# Fitting a minibinder to the tail tube GTA-gp10-like protein

A phenylalanine on a helix of the tail tube GTA-gp10-like protein presents a broad, oily ring, with both hydrophobic and charged neighbours. What should a 67-residue, two-helix minibinder place against such a surface? Every structure and binding effect here comes from computation, and none from experiment.

Target: MAIEEKPFPLDVNEARGEVALWVDDVPLVLAAEMGRLSAVSTRLQCKSLNDLFLRLSDVEAAATVAGIELLTVKGKPLEAITKLKLKHFGDCRVAFLAVLAHHFDGEDPGNVEAADKAA

Starting binder: DDRIEYFLARIAERAQRRFKSLARYLRRARLNGRDNPREIDRNIALARILFQLIMYLRYALRFRRNR

The two are predicted to dock like this:
Amino acid sequence: MAIEEKPFPLDVNEARGEVALWVDDVPLVLAAEMGRLSAVSTRLQCKSLNDLFLRLSDVEAAATVAGIELLTVKGKPLEAITKLKLKHFGDCRVAFLAVLAHHFDGEDPGNVEAADKAA
Amino acid sequence: DDRIEYFLARIAERAQRRFKSLARYLRRARLNGRDNPREIDRNIALARILFQLIMYLRYALRFRRNR
Repeated sequence: MAIEEKPFPLDVNEARGEVALWVDDVPLVLAAEMGRLSAVSTRLQCKSLNDLFLRLSDVEAAATVAGIELLTVKGKPLEAITKLKLKHFGDCRVAFLAVLAHHFDGEDPGNVEAADKAA
Repeated sequence: DDRIEYFLARIAERAQRRFKSLARYLRRARLNGRDNPREIDRNIALARILFQLIMYLRYALRFRRNR
């Protein structure tokens, strides 16, 4: 009848653009600082930020695993990867989109690199 | 000249807001157990188009501001 909404057990700082994600029963918190996005892009050998976005928004195992491993700031991403199945890719894609959407919060369209360097 | 940059910046801003709204919509649809795969795939395709538009406009604005 009622779907019990399991409370999310990790702290999520939405002001910093963090996004909650469940993979099976494993809770994760993702963030897409430009340094982390660069790490994913390097792992996937992407040619541009647009290429990276298209890879992360597609149904692709290598990109999804890289995104979970490298964008997770809290939780156990390796445990999540061992439980990852095709049915989880939709939630992953949506989480990646939400993280990337935060990149545009409050920024002048001409100043995209402000969140680029972590530190 | 200034008018063109102003309009491009406004369009980019609107596209960014639409992209963010779409990303939030998709997150809510998945969390509420509304998993219509065709609708999700269509909206992700739209999000990809919006992202490409945003990146193009940001690139164009940088070139024009250097002039």

Mutations always refer to the binder. Each candidate is made from, and compared with, the baseline, the best design so far.

## 1. R27A/R30V

Problem: The starting binder has no reliable placement, so its helix 1 residues Arg27 and Arg30 have no known partners. What does R27A/R30V do?

Solution: The candidate ranks far higher and becomes the baseline. Val30 rests against the target's Asp91 and Val94, while Ala27 grazes Val94 and Ala98. Small nonpolar groups probably suit this patch better than long, charged ones.

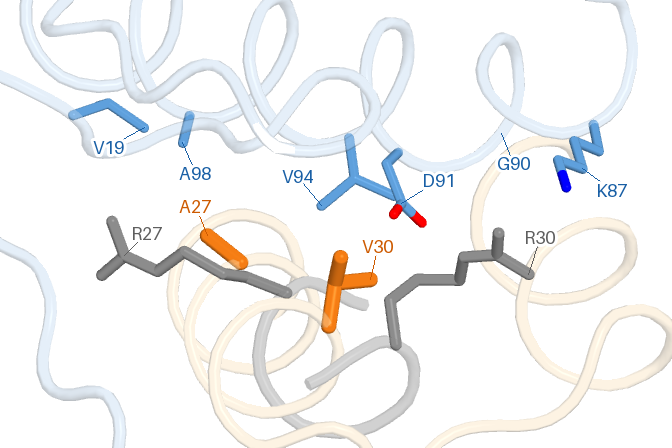
R27A/R30V near target Asp91, Val94 and Ala98, with old side chains gray, new ones orange and target residues blue. Only one of the repeated predictions is pictured each time, with dashes for its possible hydrogen bonds; only those that persist from model to model count as bonds in the text.

## 2. F19M/Q52M

Problem: Binder Phe19 nestles among the target's Phe53, Leu97, Ala101 and Phe104, and Gln52 brushes target Asn50 and Leu54. How does F19M/Q52M fare?

Solution: Predicted binding is greatly reduced, with no dependable pose. Flexible methionine may fill the hydrophobic pocket less well than a ring, though Q52M could contribute.

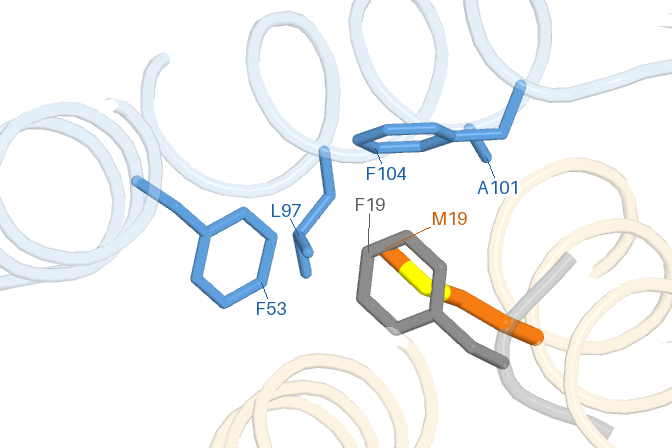
F19M beside target Phe53, Leu97, Ala101 and Phe104.

## 3. R48L/R58I

Problem: On helix 2, Arg48 lies against target Phe53 and Ser57, hydrogen bonding to Ser57 and the Leu54 backbone. Binder Arg58 leans on target Phe104. What follows from R48L/R58I?

Solution: It ranks far lower, and its placement becomes uncertain. Leucine cannot make arginine's hydrogen bonds, one plausible cause.

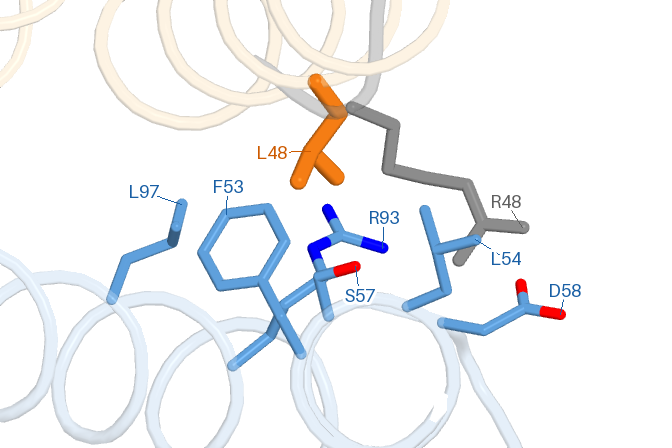
R48L near target Phe53, Leu54 and Ser57.

## 4. F19T/A27S/I40V

Problem: Phe19 occupies the pocket, Ala27 grazes target Val94 and Ala98, and Ile40 skims target Gly90, Asp91 and Val94. What about F19T/A27S/I40V?

Solution: The candidate is predicted to bind much more weakly, without a trustworthy pose. Threonine probably leaves the pocket underfilled, but the mutations cannot be judged separately.

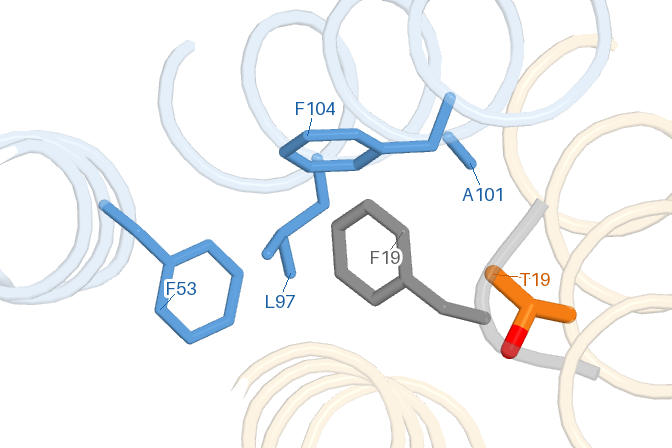
F19T among target Phe53, Leu97, Ala101 and Phe104.

## 5. D41E/R67Q

Problem: Binder Asp41 forms a salt bridge with target Arg93, while terminal Arg67 has no lasting contact. Does D41E/R67Q matter?

Solution: Predicted binding is improved, and both mutations join the baseline. Glu41 keeps the bridge, and Gln67 remains free. Glutamate's longer reach and greater helix preference may help, although the contacts show no clear cause.

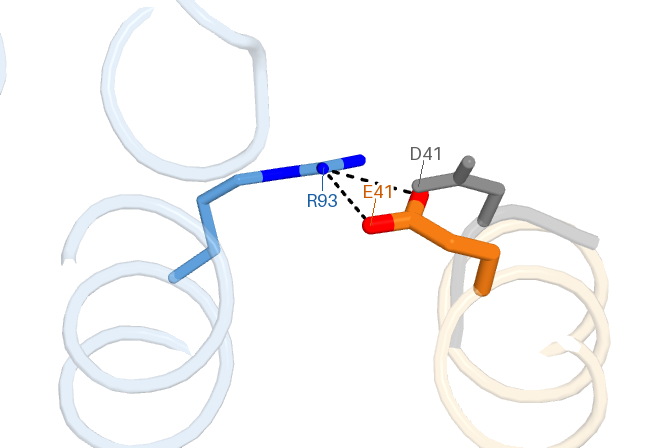
D41E with target Arg93.

## 6. V30N/I54Y

Problem: Val30 sits on target Asp91 and Val94, and binder Ile54 has no consistent partner. Where does V30N/I54Y rank?

Solution: It ranks far lower. Asn30 hydrogen bonds to Asp91 but leaves Val94, and Tyr54 only brushes target Phe104. Binder Ala47 and Met55 lose target Leu97 and Phe104, respectively, though Lys20 gains packing on target Asp105. The new hydrogen bond apparently cannot repay the lost hydrophobic contact.

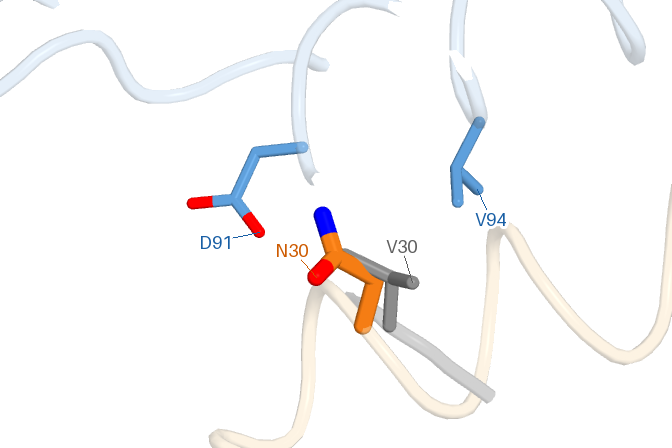
V30N beside target Asp91 and Val94.

## 7. A9D/L57Q

Problem: Neither Ala9 on helix 1 nor Leu57 on helix 2 steadily touches the target. What happens with A9D/L57Q?

Solution: Predicted binding is sharply reduced, and no convincing pose emerges. The contacts do not explain this; the polar replacements might destabilize the binder's fold.

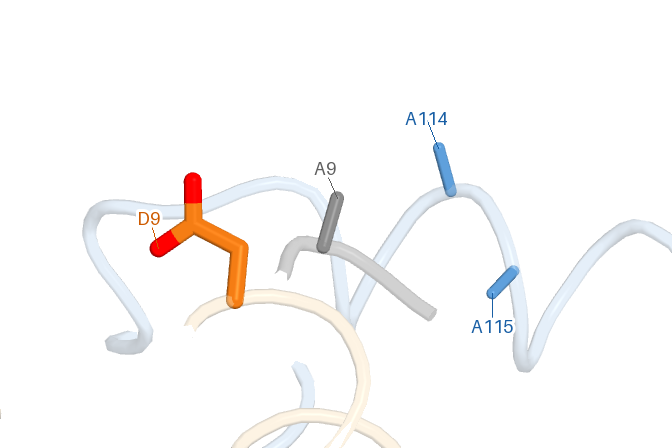
A9D with target Ala114 and Ala115.

## 8. N32A/F51W/R58K

Problem: Binder Phe51 contacts target Leu49, Phe53 and Phe104, Arg58 also meets Phe104, and Asn32 has no regular partner. How does N32A/F51W/R58K compare?

Solution: It ranks higher and is the new baseline. Trp51 keeps the ring's contacts and adds packing and a hydrogen bond with target Asn50. Lys58 pairs with target Glu107, Ala32 stays free, and binder Arg28 loses its bridge to target Glu14. Tryptophan's ring NH plausibly suits the pocket's polar rim, but its share is not isolated.

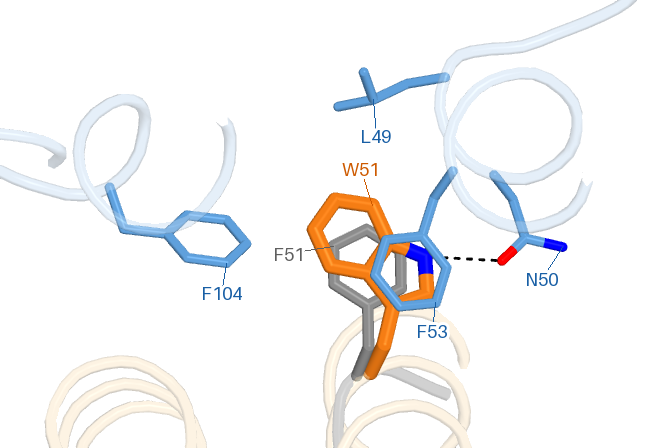
F51W against target Leu49, Asn50, Phe53 and Phe104.

## 9. E13H/Q16Y

Problem: Binder Glu13 lies near the like-charged target Glu113, and Gln16 rests on target Phe104. What is the effect of E13H/Q16Y?

Solution: The candidate is predicted to bind more weakly. His13 hydrogen bonds to target Asp108, and Tyr16 to the backbone of Phe104 and Asp105. However, binder Phe19 and Ile54 lose Phe104, and Lys20 loses target Ala101. Gains along the target's loop seem to cost central packing.

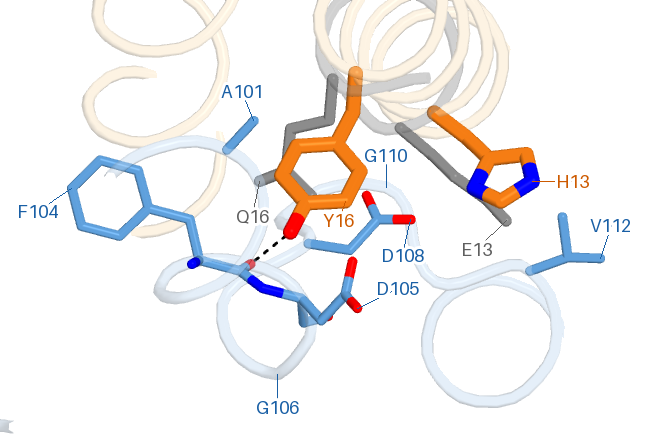
E13H/Q16Y near target Phe104, Asp105, Asp108 and Gly110.

## 10. A9K/R28K/R48Y

Problem: Ala9 now touches target Val112, Arg28 is unpartnered, and Arg48 hydrogen bonds to target Leu54 and Ser57. What comes of A9K/R28K/R48Y?

Solution: It ranks far lower. Lys9 leaves Val112, Lys28 skims target Glu14, and Tyr48 meets target Phe53 and Leu54 without hydrogen bonding. Binder Ile40, Ala47 and Trp51 also lose some packing, suggesting that helix 2 sits less snugly.

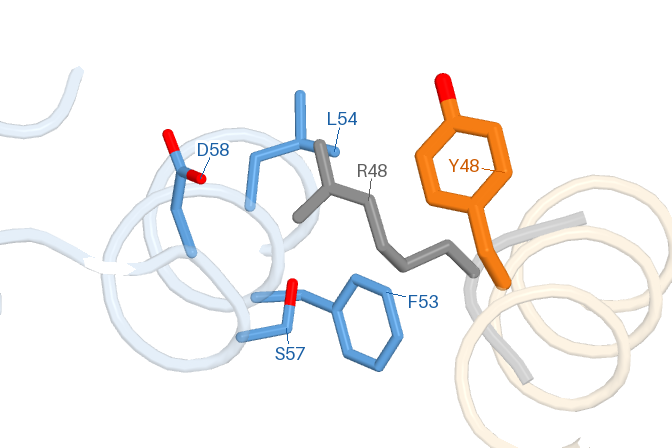
R48Y near target Phe53, Leu54, Ser57 and Asp58.

## 11. I40Y/R65Y

Problem: Binder Ile40 lies against target Gly90, while Arg65 has no stable contact. How does I40Y/R65Y do?

Solution: Predicted binding is much reduced, and the pose is unresolved. Glycine lets a neighbouring helix approach closely, so tyrosine may be too bulky here. R65Y may also contribute.

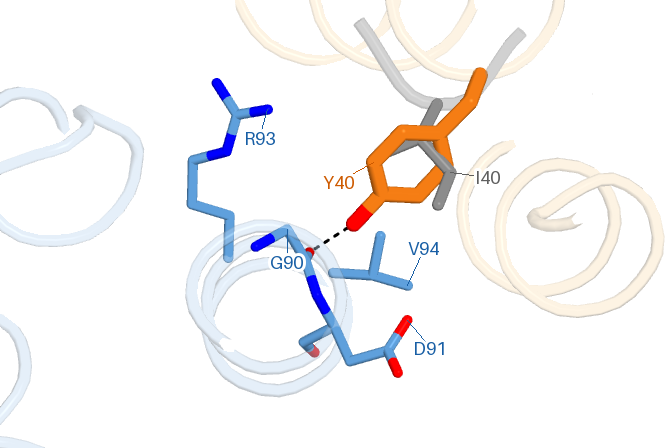
I40Y beside target Gly90, Asp91, Arg93 and Val94.

## 12. Y6D/R48M

Problem: Binder Tyr6 has no steady partner, whereas Arg48 both packs and hydrogen bonds around target Ser57. What does Y6D/R48M bring?

Solution: This candidate ranks far lower. Asp6 stays free, and binder Met55 loses target Asn50. Met48 preserves packing on Phe53 and Ser57 but not the hydrogen bonds. Leucine, tyrosine and methionine together suggest that arginine's polar tip matters, although each came with other mutations.

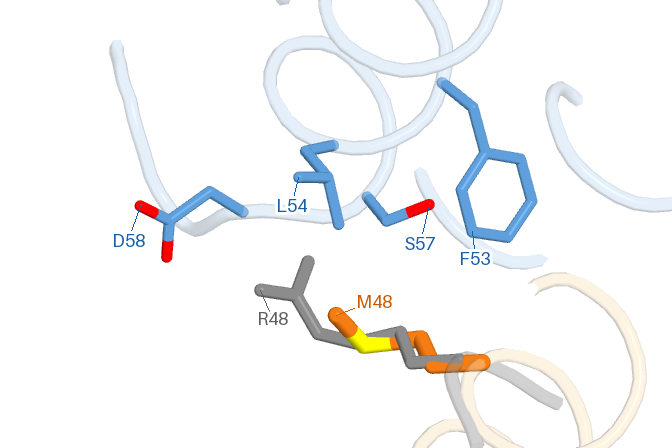
R48M near target Phe53, Leu54, Ser57 and Asp58.

## 13. L31D/I54V

Problem: Binder Leu31 reaches target Phe8 and Ala20, and Ile54 now rests on target Phe104. Which way does L31D/I54V move the prediction?

Solution: The candidate is predicted to bind far more weakly. Val54 retains Phe104, but Asp31 has no persistent contact. A charge facing a hydrophobic patch is the likelier cause.

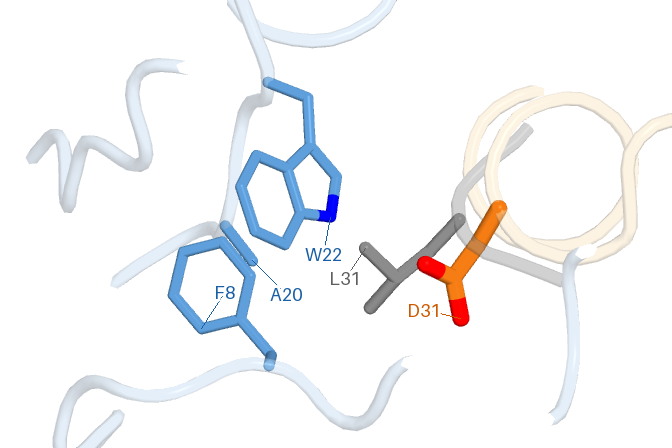
L31D near target Phe8, Ala20 and Trp22.

## 14. F19Y/K20I

Problem: Phe19 fills its pocket, while Lys20 lies along target Ala101 and Phe104 and forms a salt bridge with Asp105. What results from F19Y/K20I?

Solution: Predicted binding is improved, and the baseline takes both mutations. Tyr19 keeps the pocket contacts and hydrogen bonds to the target's Leu97 backbone. Ile20 packs against Ala101, Phe104 and Asp105, and binder Arg28 regains target Glu14. Unlike methionine or threonine, tyrosine preserves the ring, which probably matters, though isoleucine may share the credit.

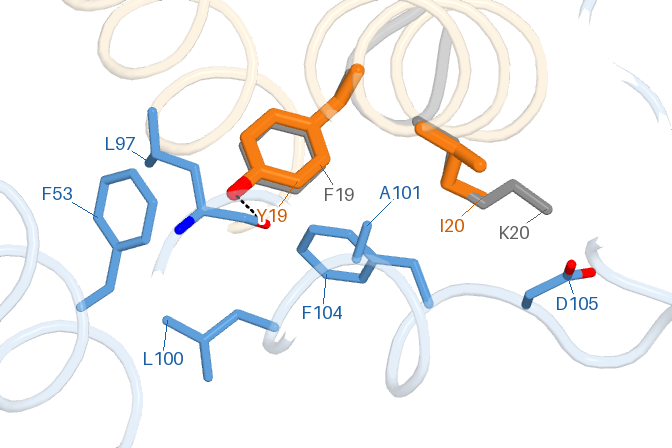
F19Y/K20I with target Phe53, Leu97, Ala101, Phe104 and Asp105.

## 15. N43K/Y56S

Problem: Asn43 and Tyr56, both on helix 2, make no sustained target contact. Does N43K/Y56S change anything?

Solution: It ranks far lower. Neither new residue engages the target, yet the binder shifts, even moving its Asp35 away from the like-charged target Asp91. The contacts offer no explanation for the drop.

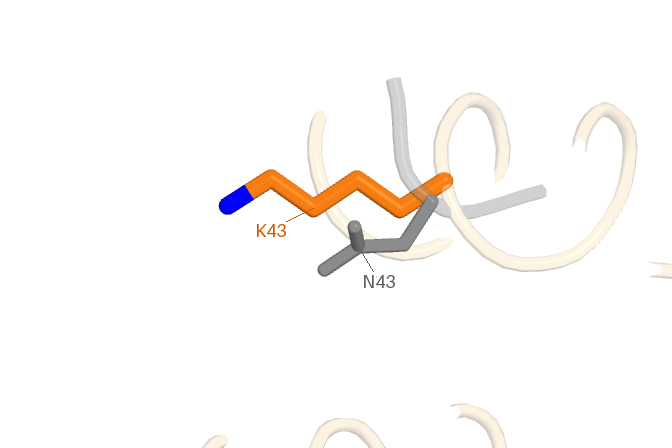
N43K with the earlier binder superimposed and no target residue near enough to draw.

## 16. A12L/R24Y

Problem: Binder Ala12 has no fixed partner, and Arg24 forms a salt bridge with target Asp105. How does A12L/R24Y compare?

Solution: Predicted binding is greatly reduced. Leu12 stays free, and Tyr24 settles on target Ala98 and Ala101 as the pose moves. Binder Gln16 and Tyr19 lose target Phe104, and Arg28 loses Glu14. The Arg24 bridge may have held helix 1 in register.

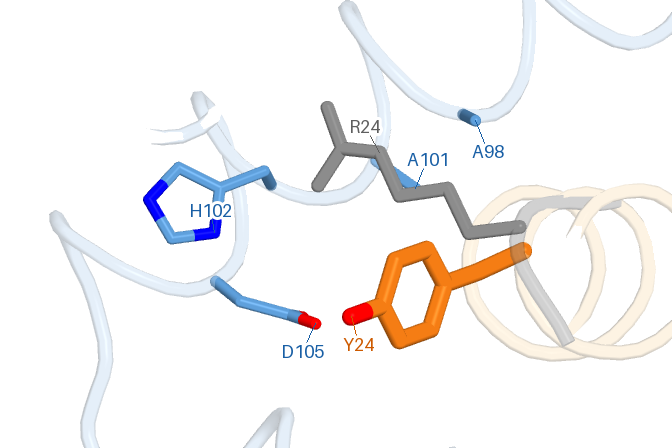
R24Y near target Ala98, Ala101, His102 and Asp105, with the earlier binder superimposed.

## What this target wants

Candidate 14 is the best overall, ranking far above the start with a confidently predicted interface. It carries F19Y/K20I/R27A/R30V/N32A/D41E/F51W/R58K/R67Q.

Final binder: DDRIEYFLARIAERAQRRYISLARYLARAVLAGRDNPREIERNIALARILWQLIMYLKYALRFRRNQ

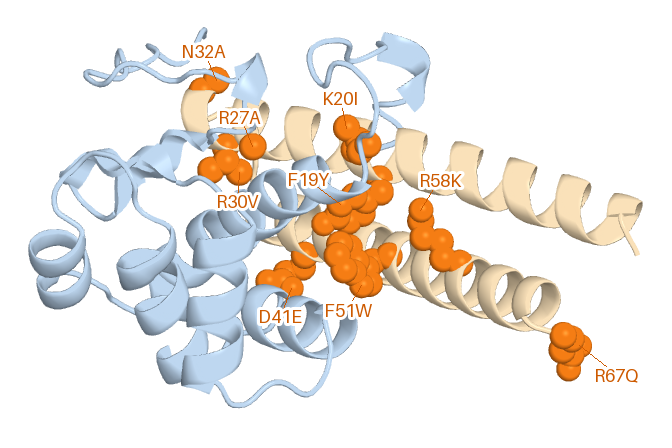
The final complex, with the target pale blue, the binder pale orange and mutated side chains as orange spheres.

The predictions favor aromatic rings at binder positions 19 and 51, against target Phe53 and Phe104, each with a hydrogen bond donor: Tyr19 for the Leu97 backbone and Trp51 for Asn50. Around them, they favor aliphatic side chains: binder Ile20, Ile54 and Met55 on Phe104, Val30 and Ile44 on Val94, Leu31 on Phe8 and Ala20, and Ile40 on Gly90, with a small residue at 27.

At the edges, the favored pairings are binder Arg48 with target Ser57, Glu41 with Arg93, and Arg24 with Asp105. The predictions argue against removing the ring at 19, replacing arginine at 24 or 48, adding bulk at 40, placing polar groups at 30 or 31, or trading central packing for peripheral contacts. Because mutations came in groups, these preferences are inferences, and even positions away from the target cannot be assumed free to change.